Mutating a minibinder against a heme-binding protein

The target, a heme-binding protein: MRKIITHEAAFAALEAGAKKAREICEPSSLAIVDAGGNLLAFMRVDDAALATGDIAEGKAYTALALRSPTSNWLEIVQPGGALFGLEALGGKKPFVVFGGGLPVVTDGKVIGGVGVSGGPVDADVAIATAMTEALQISLA

The starting binder, 76 residues long: SSEKEELARKNAKNLLYFLLQEAGENGVDEDKAEQVLNMIRKVLTPEDVKEVVEEHKEDGEPVNEELAERYKEALQ

The site combines a hydrophobic patch, including target L66, W73, L83, L86, L89 and F95, with charged residues such as R67 and K109. The binder's first two helices cover the patch, while its third offers acidic side chains to those charges.

All structures and outcomes here come from computation, not experiment. Each round mutates the baseline, the best design so far, and its mutations are kept only if it scores above that design.

Round 1: what does L15->N do in the binder's first helix? Prediction: it scores below the baseline. Leucine rests against target L86 and L89, whereas the asparagine variant cannot be placed reliably. A polar amide probably suits these greasy neighbors poorly.

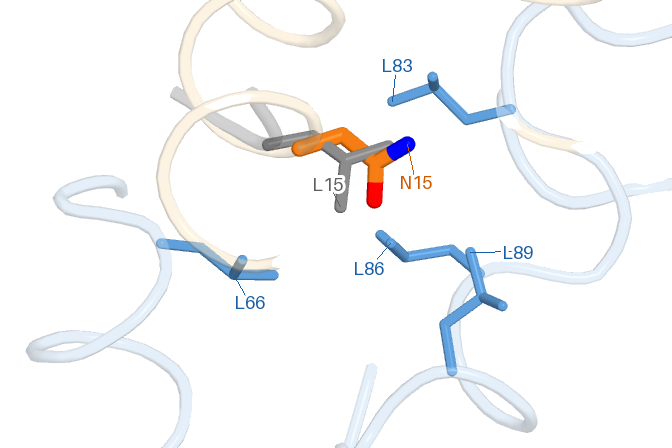
L15->N, with the old side chain gray, the new one orange, and target L66, L83, L86 and L89 blue. Dashes in these pictures mark polar contacts in a single prediction; the description keeps to bonds found in a majority of the models.

Round 2: how about K10->Q, in the same helix? Prediction: it scores about level. Neither side chain keeps a steady hold on the target, so the charge seems dispensable.

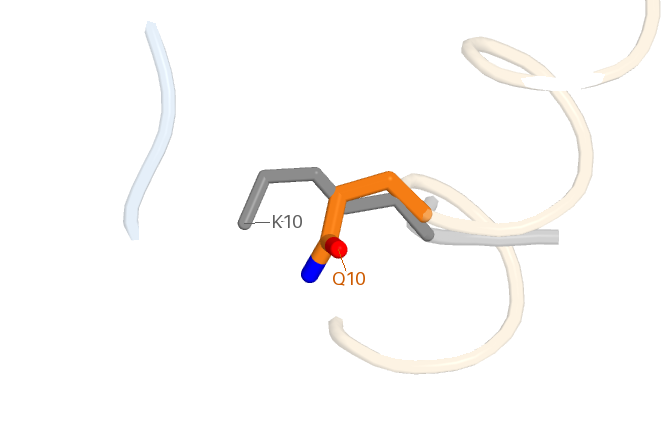
K10->Q, with no target residue close enough to show.

Round 3: what comes of L7->F, a turn earlier? Prediction: little changes. Leucine grazes target N72, while the larger ring settles against N72 and I76, and binder N11 also reaches target I76. The extra contact brings no clear benefit.

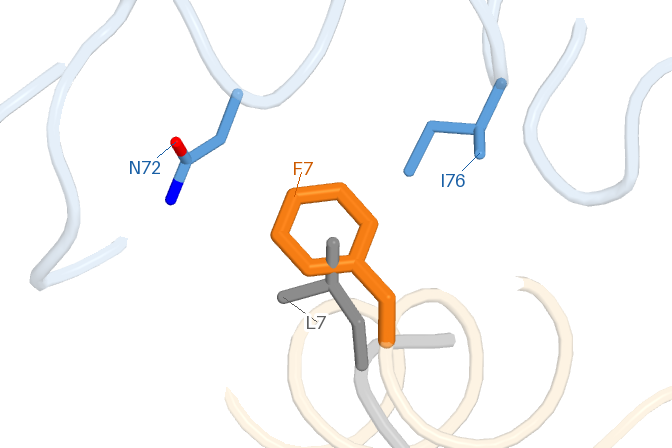
L7->F beside target N72 and I76.

Round 4: how does K32->R fare in the second helix? Prediction: it scores above the baseline and is kept. Lysine touches target L89 and hydrogen-bonds to the G90 backbone. Arginine bonds to the L89 backbone instead and lies against L89 and G91, perhaps because its broad tip fits better. Binder N11 and M39 also gain contact with target I76 and L86, respectively.

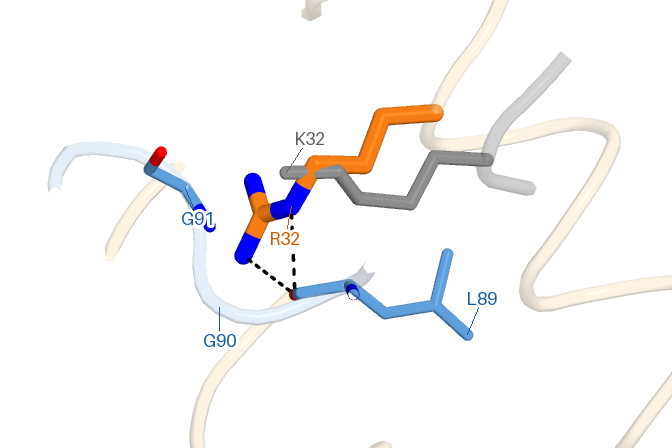
K32->R beside target L89, G90 and G91.

Round 5: what happens with N14->G in the first helix? Prediction: it scores below the baseline. Asparagine touches target L66 and hydrogen-bonds to its backbone and to R67. With glycine, no dependable binding arrangement emerges, suggesting that this version of the binder relies on those bonds.

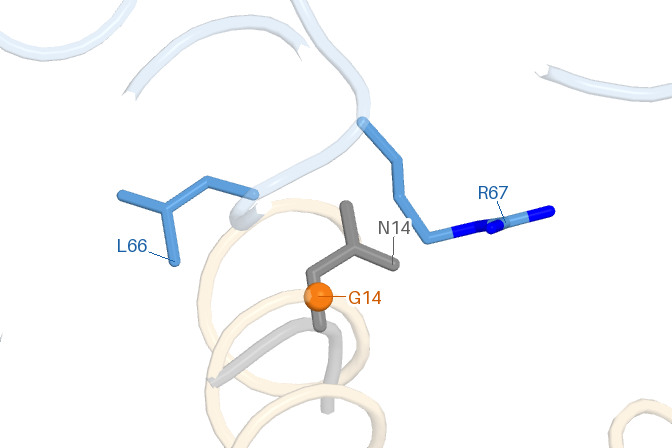
N14->G beside target L66 and R67.

Round 6: what if E22->Q in the first helix joins M39->A in the second? Prediction: the pair scores below the baseline. Binder E22 only skims target G90, G91 and K92, while binder M39 presses against target L83, L86 and L89. The mutant's placement is uncertain. Losing methionine's hydrophobic bulk is a plausible cause, but neither mutation is tested alone.

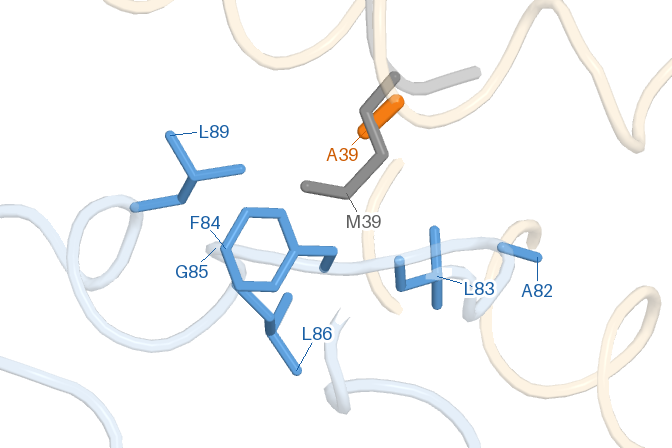
M39->A near target L83, G85, L86 and L89.

Round 7: how about N11->G with L19->K, both in the first helix? Prediction: together they score above the baseline, and both stay. Glycine gives up asparagine's packing against target W73 and I76, only brushing W73 and L83. Where L19 has no steady partner, lysine reaches target L89 and hydrogen-bonds to the L89 and G90 backbone. Binder R32 lets go of target L89, and binder F18 gains target G91. Either mutation, or both, could be responsible.

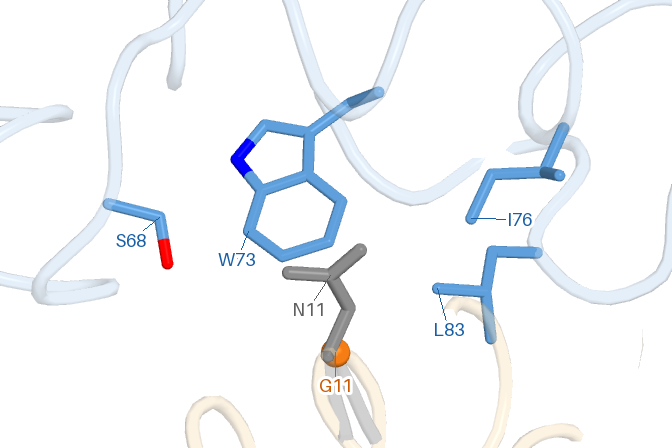
N11->G near target S68, W73, I76 and L83.

Round 8: what does Y17->Q do in that helix? Prediction: it scores about even. Glutamine leans on target R67 as tyrosine does, so the ring appears optional, although binder N14 and E55 lose their bonds to that arginine.

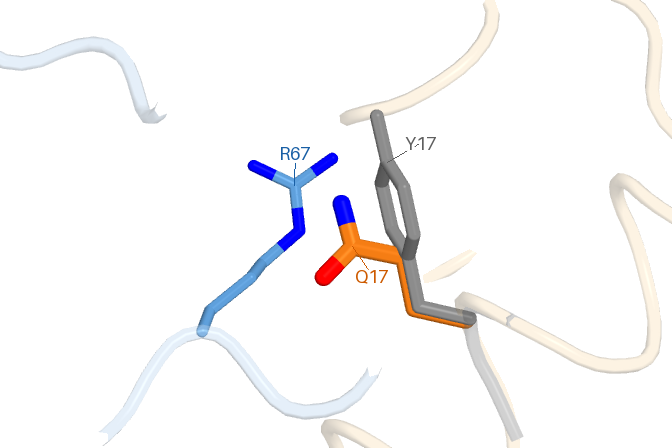
Y17->Q beside target R67.

Round 9: how does L7->F fare on this baseline? Prediction: it scores below it. Leucine now meets target N72, W73 and I76, and so does phenylalanine. The contacts leave the drop unexplained.

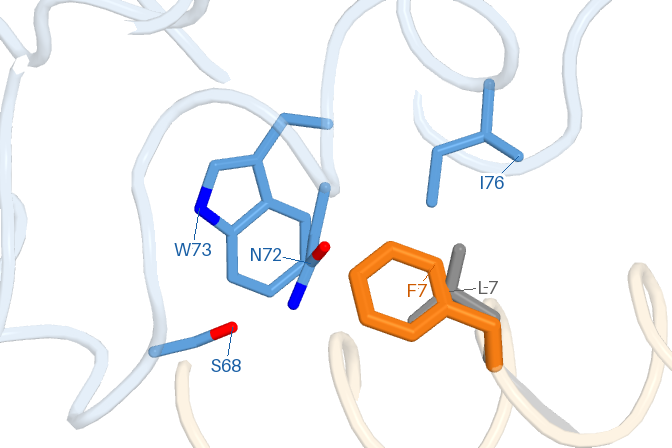
L7->F near target S68, N72, W73 and I76.

Round 10: what about E55->D in the third helix? Prediction: a near tie. The shorter acid loses the salt bridge to target R67, and binder N14 loses its hydrogen bond there too. Neither link seems essential.

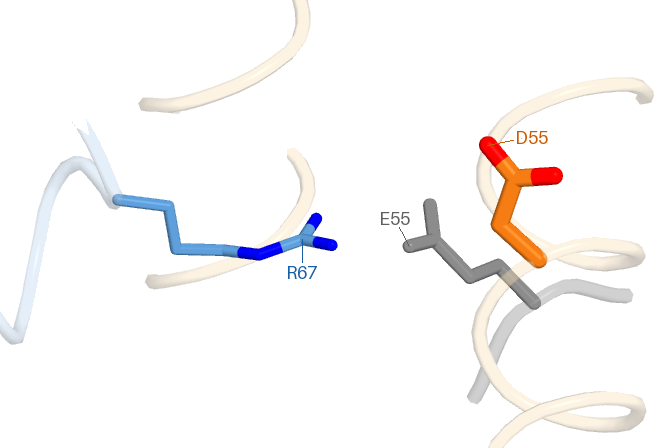
E55->D near target R67.

Round 11: what does N14->G do now? Prediction: it scores above the baseline and is carried forward. The hydrogen bonds to target L66 and R67 vanish, leaving glycine just grazing A65 and L66. Meanwhile, binder F18 gains target G90, binder E58 forms a salt bridge with target K109, and binder D59 meets target R2. Since round 5, the binder has acquired G11 and K19, which may let it settle differently without asparagine.

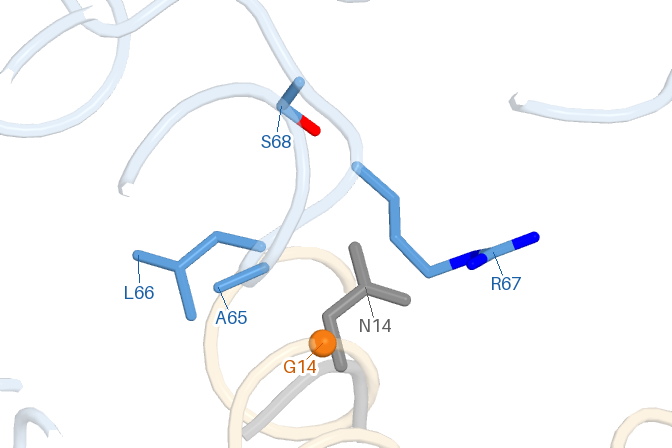
N14->G near target A65, L66, R67 and S68.

Round 12: what comes of M39->I in the second helix? Prediction: it scores about the same. Isoleucine retains target L83 and G85 but misses L86 and L89. Binder V36 picks up target L89, possibly compensating, while binder R32 loses a hydrogen bond to the target's A88 backbone.

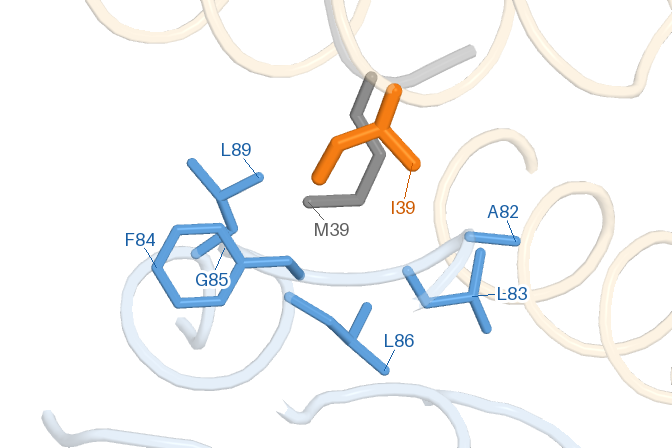
M39->I near target L83, G85, L86 and L89.

Round 13: how about K4->Y, early in the first helix? Prediction: it scores roughly level. Both residues touch target E75 and I76, but tyrosine trades the E75 salt bridge for packing and a backbone hydrogen bond at A82. Binder L7 also gains target I76. The exchanges appear to cancel.

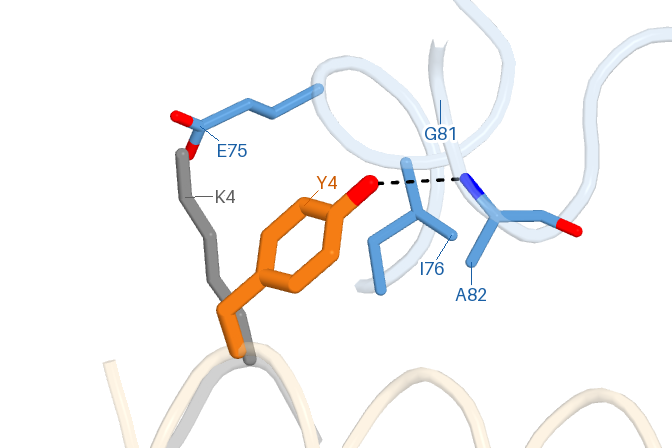
K4->Y near target E75, I76, G81 and A82.

Round 14: what happens with G11->Q and R32->K, in the first and second helices? Prediction: they score far below the baseline. Unlike glycine's light touch, glutamine presses on target W73 and I76 and bonds to the N72 backbone. Lysine keeps arginine's bond to target A88 and adds L89. However, binder K4, L7 and K19 lose packing against target E75, N72 and L89, respectively. Bulk at position 11 may shift the helix, though the two effects cannot be separated.

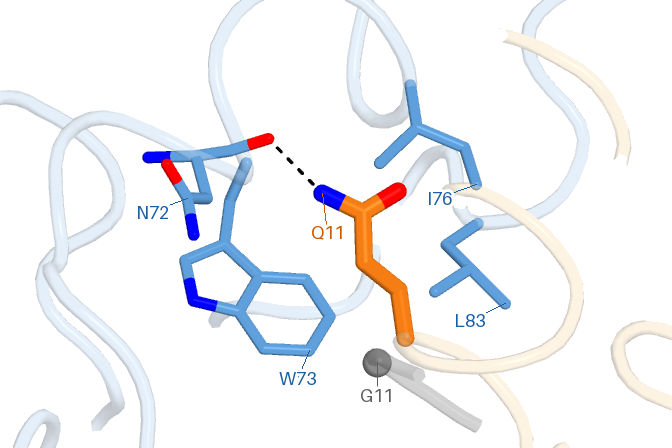
G11->Q near target N72, W73, I76 and L83.

Round 15: what about V36->I in the second helix with E61->H in a loop? Prediction: this scores below the baseline. Isoleucine loses valine's faint contact with target L89, and histidine loses glutamate's salt bridge to target R2. Binder R32 replaces K19 in packing against target L89. The missing charge pair may matter, but it is not isolated.

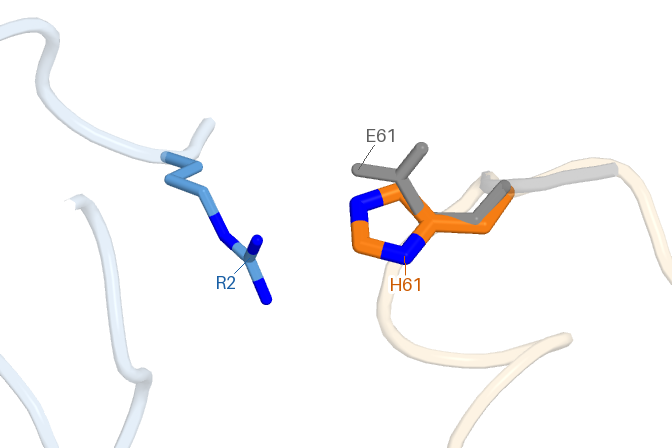
E61->H near target R2.

Round 16: how does F18->V fare in the first helix? Prediction: it scores below the baseline. The ring spans target Y61, A65, G90, G91 and F95, while valine reaches only A65. It is probably too small for this space, and new contacts from binder L7 and K10 do not make up the difference.

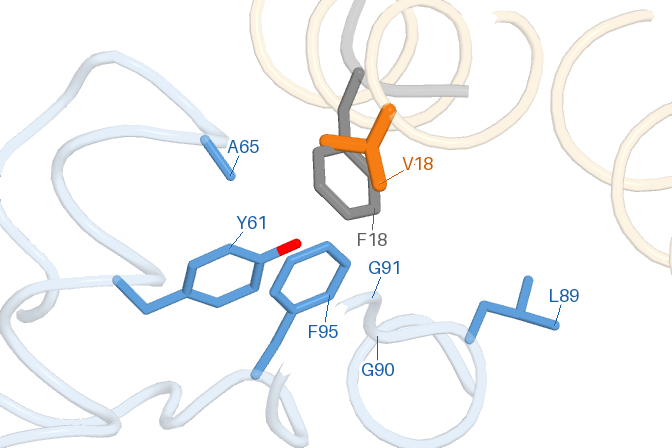
F18->V near target Y61, A65, G90, G91 and F95.

Round 17: what does H56->I do in the third helix? Prediction: it scores above the baseline and is kept. Neither residue steadily touches the target, so contacts offer no explanation. An effect on the binder's own fold is possible.

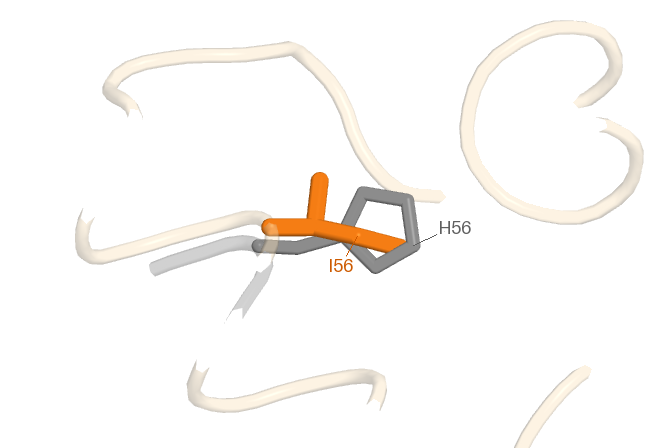
H56->I, with no target residue close enough to show.

Round 18: what comes of L7->H in the first helix? Prediction: it scores far below the baseline. Both residues lie against target N72, so the contacts do not reveal why. Histidine's polarity or shape may be unwelcome here.

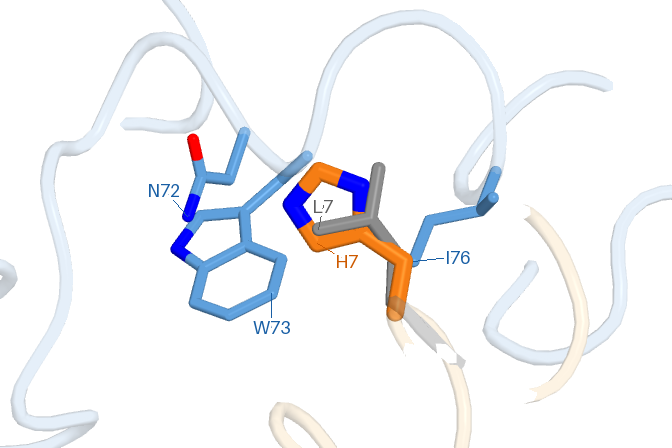
L7->H near target N72, W73 and I76.

Round 19: how about its neighbor, A8->K? Prediction: this scores far below the baseline. Alanine lightly brushes target I76, A82 and L83, while lysine presses against I76 and A82. A long, charged side chain probably fits poorly in this nonpolar spot.

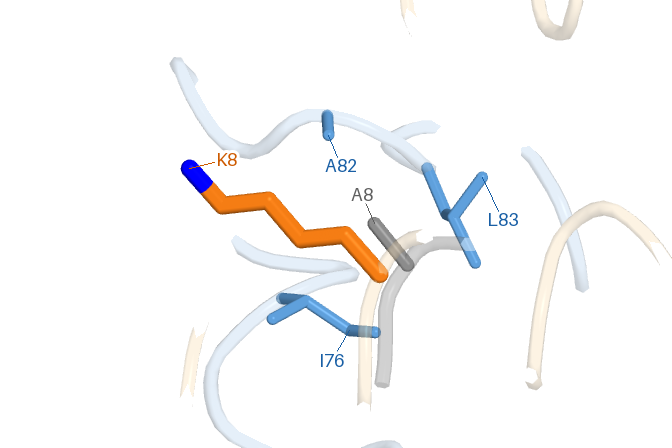
A8->K near target I76, A82 and L83.

The best design is the one from round 17: SSEKEELARKGAKGLLYFKLQEAGENGVDEDRAEQVLNMIRKVLTPEDVKEVVEEIKEDGEPVNEELAERYKEALQ

It carries N11->G, N14->G, L19->K, K32->R and H56->I, scores far above the start, and has a confidently predicted interface.

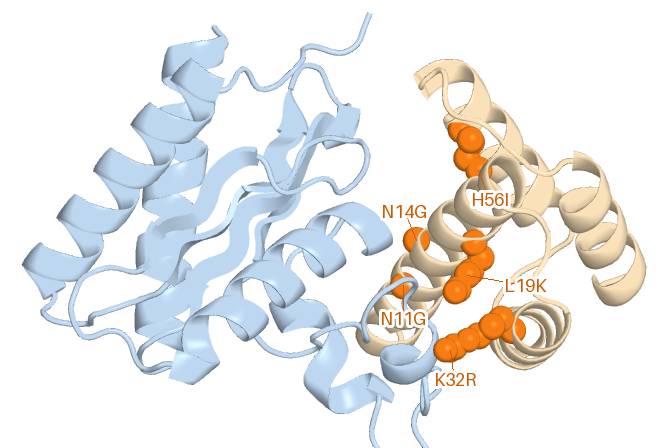
The final complex, with the target pale blue, the binder pale orange, and side chains that differ from the start as orange spheres.

The predictions favor a hydrophobic center: binder L15 and M39 against the target's leucines, with isoleucine tolerated at 39, and a large ring at 18 reaching target Y61 and F95. Around it, binder K19 and R32 donate hydrogen bonds to the target backbone, and the binder's acids at 58, 59 and 61 pair with target K109, R67 and R2. The salt bridge from binder E55 appears optional, while isoleucine is preferred at 56 without steady target contact.

Along the binder's first helix, the predictions favor leucine at 7 and small residues at 8, 11 and 14, though G11 succeeds only as tested alongside K19, and G14 only once both are present. They disfavor a polar residue at 15, a smaller one at 18, histidine at 7 and lysine at 8.